Tuning a minibinder against a short-chain dehydrogenase/reductase

The target, a short-chain dehydrogenase/reductase from Actinomycetes: MDLTLERFGSVDILINNAGTNPAYGPLLEQDHARFAKIFDVNLWAPLMWTSLVVTAWMGEHGGAVVNTASIGGMHQSPAMGMYNATKAALIHVTKQLALELSPRIRVNAICPGVVRTRLAEALWKDHEDPLAATIALGRIGEPADIASAVAFLVSDAASWITGETMIIDGGLLLGNALGFRAAPSTEH

The starting binder, 65 residues long: DDDDDEKEEALLLARFLSRNLPGKNILVPFDDDDDDDGPSFLLIRRPPDADDPSGAIEIEELEEE

The site was largely hydrophobic. It included a target strand running from I13 to N16, helical residues F8 and W49, and a small-residue patch around A147 and A151, with charged D12, K37, R118 and D156 nearby. Every structure and every change in binding here came from computation, not from the lab. Each design was built on the best one so far, the incumbent, and compared with it.

With I26T/L27M/F30H, predicted binding was severely impaired. Binder I26 had rested on target I13, while L27 lay against target V11, L14 and W49 and paired its backbone with the target strand. F30 only grazed the target. The model could not place the mutant reliably, so blame was hard to assign, though threonine's hydroxyl may have suited the greasy I13 contact poorly.

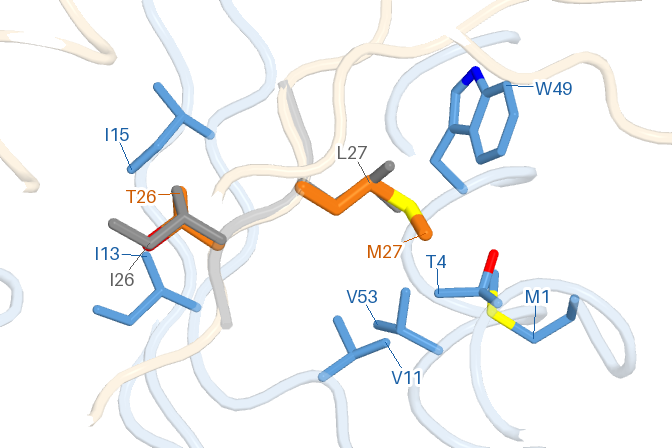
L27M and I26T near target I13, I15 and W49, with old side chains gray, new ones orange and target residues blue. Each close-up shows one of several predicted models, with close polar atoms joined by dashes; the discussion ignores those that don't recur across predictions.

E9R/L17E/P29K came out as strongly unfavorable for predicted binding. Binder E9 had touched target T117, L17 had nestled against target I15, V150 and A151, and P29 had covered target L14 and W49. No dependable binding mode emerged. Putting charges at two hydrophobic contacts was a plausible cause, since charged groups are costly to take out of water.

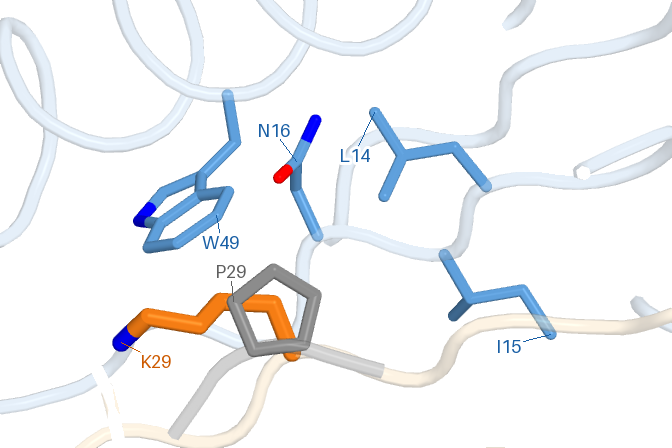
P29K beside target L14, I15, N16 and W49.

Given L17Q/R45P/E65V, the binder's hold was expected to loosen. Glutamine put a polar amide in L17's hydrophobic seat, and proline removed the arginine that had hydrogen-bonded to target R7's backbone and leaned on target F8. Binder E65 had no lasting contact. The complex was too uncertain to show which change mattered.

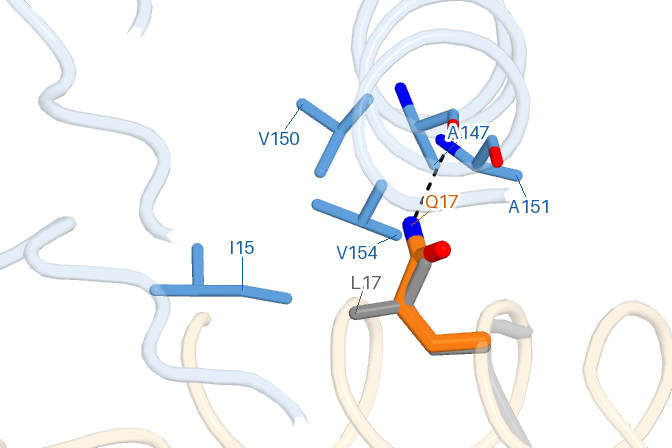
L17Q beside target I15, A147, V150 and A151.

In the D4E/K24R/D35E variant, the modelled bond with the target was about as strong as the incumbent's. Binder R24 kept the lysine's contacts with target D12 and I13 and added a salt bridge to target D156, while positions 4 and 35 stayed clear of the interface. Binder L43 and R45 slipped off target F8, perhaps offsetting the gain. The incumbent stayed.

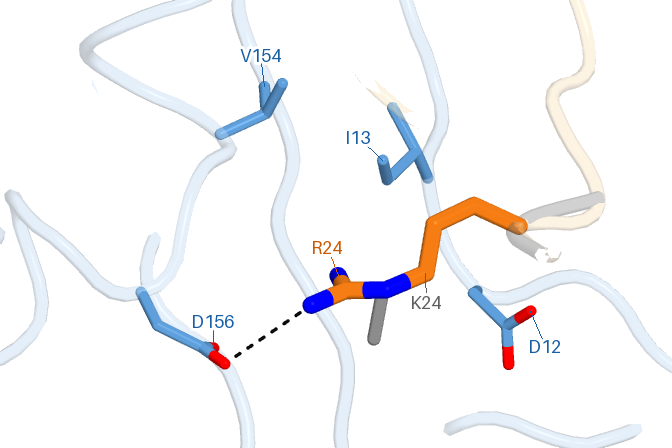
K24R with target D12, I13 and D156.

Under L27D/D35E/L62F, predicted binding was impaired. Binder D27 preserved the backbone pairing and touched target L14, but lost target V11 and W49, and binder L43 and R45 left target F8. F62 met target R7 as leucine had, and E35 made no stable contact. A short, charged side chain at 27 seemed the likeliest problem: strand pairing survived while the hydrophobic cover shrank.

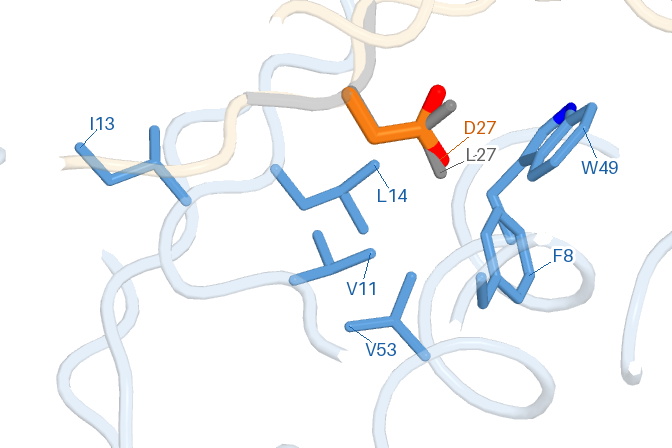
L27D among target V11, L14 and W49.

The effect of L17M/G23P/L62I was unfavorable for computed binding. Methionine kept binder position 17 hydrophobic but changed its shape, proline stiffened a loop that skimmed target D12, and isoleucine altered the residue lying on target R7. With no trustworthy placement of the mutant, contacts could not explain the loss.

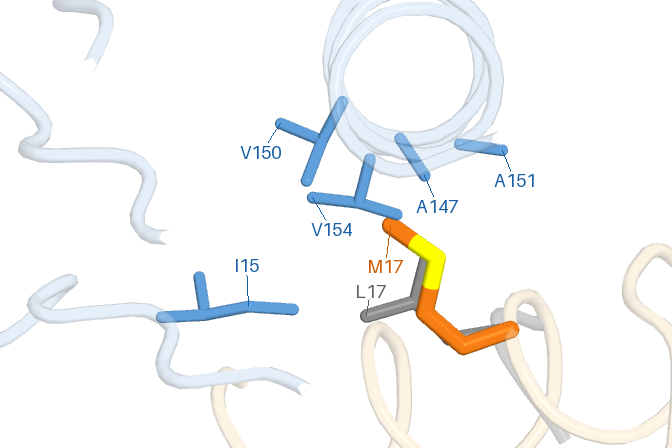
L17M facing target I15, V150 and A151.

With D3T/L27N/R45N present, the binder's grip was predicted to slacken. Binder D3 had no regular partner, but the asparagines replaced side chains that had covered target V11, L14, W49 and F8. The binding geometry was unresolved. As with aspartate, a small polar residue at 27 probably served this oily surface badly, though R45N may have contributed.

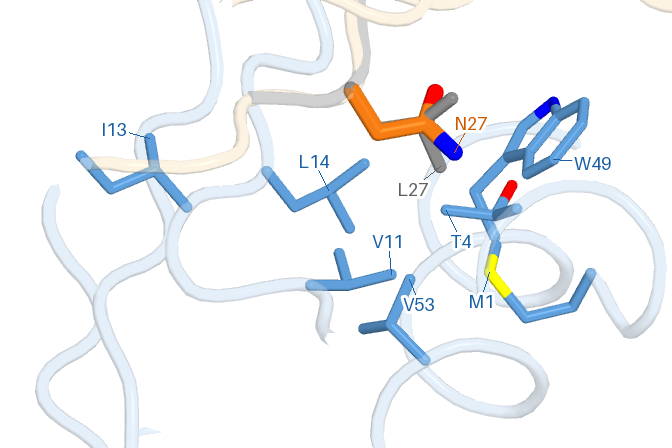
L27N near target V11, L14 and W49.

In the F30Y/D31R/E64R variant, predicted binding was roughly level with the incumbent, which stayed. Binder R31 still touched target V41, but traded a salt bridge with target K37 for a close approach of like charges. Positions 30 and 64 lost their faint contacts. Tolerance of this charge reversal suggested that the K37 bridge contributed little.

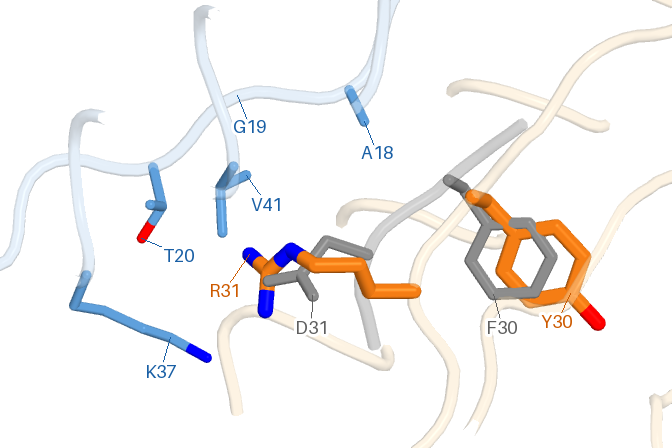
D31R and F30Y near target A18, K37 and V41.

Under E9P/V28I/F41I, predicted binding was preserved, leaving the incumbent in place. Binder P9 still met target T117, and I28 still met target I15. I41 kept target W49 but no longer reached target F8. At target N17, binder P29 gained a backbone hydrogen bond as L13 lost contact. These small trades apparently balanced.

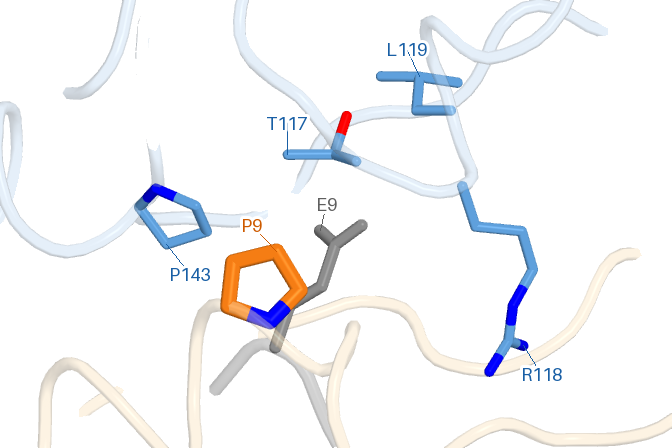
E9P beside target T117, R118 and L119.

D5P/L27M/E64L registered as favorable for predicted binding. Binder M27 kept leucine's contacts and strand pairing and extended to target F8 and V53, as suits a longer, flexible hydrophobic side chain. L64 settled against target M1, W49 and L52, where glutamate had only brushed M1. P5 came to rest on target R118 and L119, and binder D3 formed a salt bridge with R118.

Broader hydrophobic coverage was the likely benefit, although no mutation was isolated. The result also suggested that L27M alone had not sunk the opening design. All three mutations entered the new incumbent.

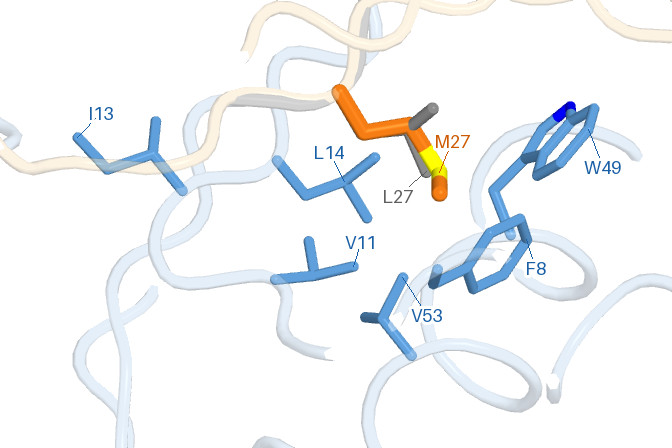
L27M among target F8, V11, L14, W49 and V53.

With P5D/L12F/N25Y, the binder's hold was expected to stay about the same, and the incumbent was retained. Restored binder D5 kept the contacts with target R118 and L119 and took over D3's salt bridge, hinting that the proline was dispensable. F12 added target A144 to its contact with target P143. Y25 exchanged hydrogen bonds to target S10 for simple contact, while its backbone bonds to target D12 and I13 persisted.

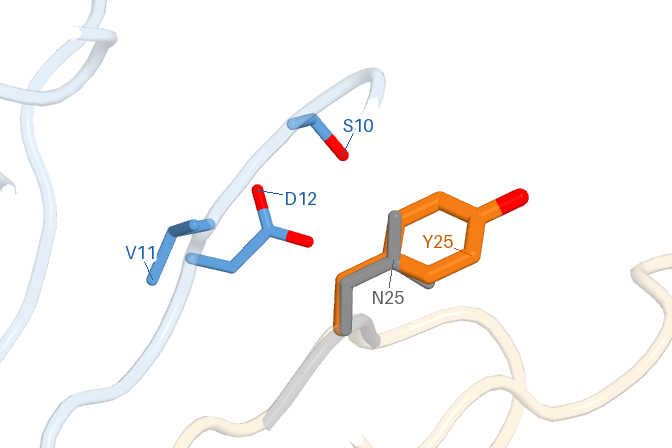
N25Y beside target S10, V11 and D12.

In the L21F/N25P/P39N variant, the modelled bond was far stronger than the incumbent's. Binder P25 gave up the hydrogen bonds to target S10, but lay against target D12 and kept backbone pairing with D12 and I13. F21 lost leucine's contact with target S155, and N39 left target M48 and barely reached target W49. Elsewhere, binder F16 gained target A144, P22 gained target I13, and K24 bridged to target D156, while L17 withdrew from target I15 and V150.

These exchanges did not readily explain so large a gain. Proline may have helped set the backbone for strand pairing, but that was not tested separately. All three mutations were carried forward.

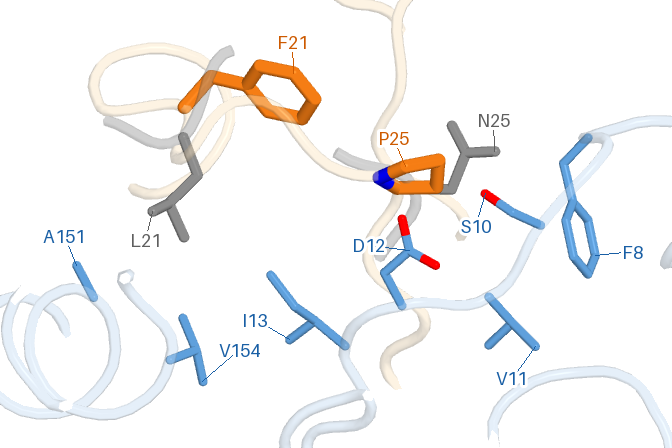
N25P and L21F near target S10, D12, I13 and V154.

Under L17F/F41L/P48Q, predicted binding was badly impaired. Binder L17 had been touching target A151 and F41 target W49, while P48 lay outside the interface. The mutant had no reliable docked arrangement. Phenylalanine may have fitted poorly at 17, where every replacement tried had accompanied a loss, though always alongside other mutations.

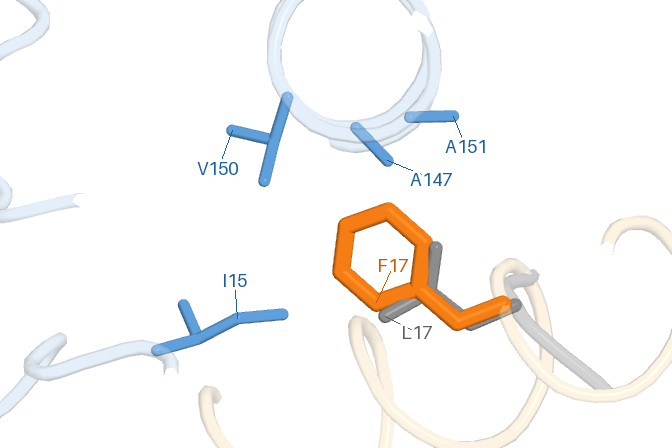
L17F beside target I15, A147, V150 and A151.

F21N/F41Y/E58D was unfavorable for predicted binding. Binder N21 touched target I13 and S155 and hydrogen-bonded to target A151's backbone. Y41 reached target F8 as well as W49, and D58 stayed out of contact. However, binder E9 lost its hold on target T117 and L119. The local gains may have come with a shift that pulled the start of the binder's first helix away.

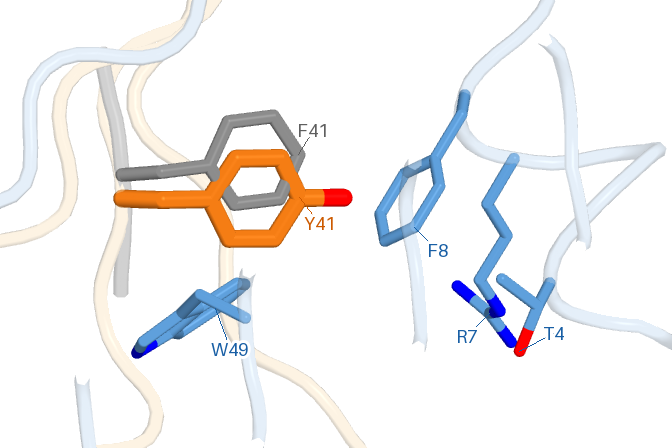
F41Y beside target F8 and W49.

Given D33M/N39F/P48Y, the binder's hold was expected to loosen sharply. Binder F39 spread over target A45, M48 and W49, while M33 and Y48 found no stable partner. Binder L17 regained target I15 and V150, but F16 lost target A144, P22 lost target I13, and K24 no longer lay against target D12. The bulky ring may have tilted the binder out of its better arrangement, though the other mutations could also have mattered.

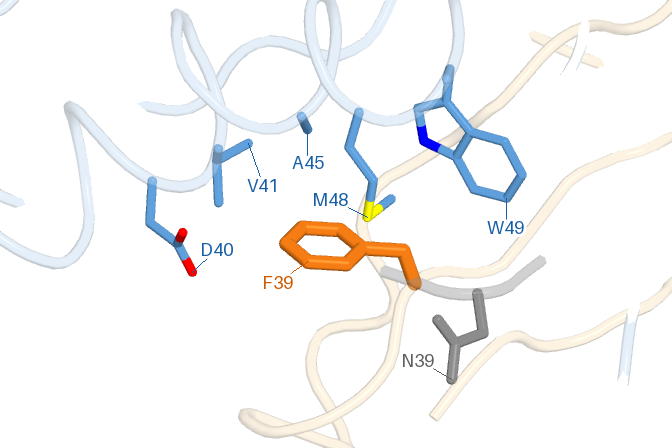
N39F against target A45, M48 and W49.

The best design overall carried D5P/L21F/N25P/L27M/P39N/E64L, with a confidently modelled interface and far better predicted binding than the start: DDDDPEKEEALLLARFLSRNFPGKPIMVPFDDDDDDDGNSFLLIRRPPDADDPSGAIEIEELELE

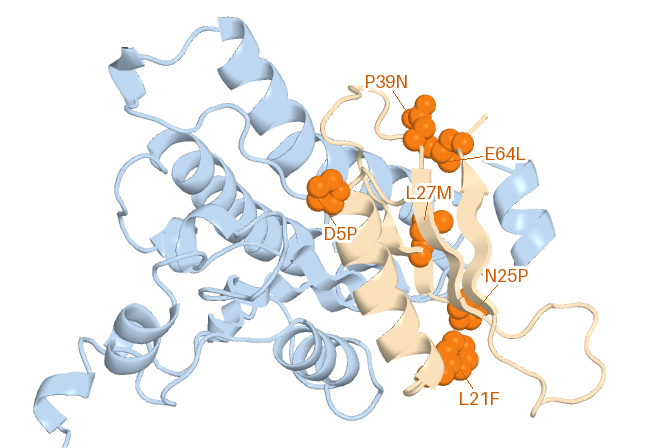
The final complex, with the target pale blue, the binder pale orange and side chains that differ from the start as orange spheres.

The predictions favored a binder that paired its backbone with target D12, I13 and I15 through positions 25 and 27, then covered the neighboring hydrophobic surface. That meant a long nonpolar side chain at binder 27, with methionine reaching target F8 and V53, and nonpolar residues at 26, 28, 29, 41 and 64 over target I13, I15, L14 and W49. Binder L13, F16 and L17 covered the patch around target A147 and A151, and E9 hydrogen-bonded to target T117. Proline at 25 and asparagine at 39 belonged to the best combination, without individual proof.

The predictions argued against polar or charged residues at binder 17 and 27, and more tentatively against any replacement of L17 or a bulky ring at 39. Peripheral salt bridges appeared negotiable, and extra contacts did not pay when established ones were lost.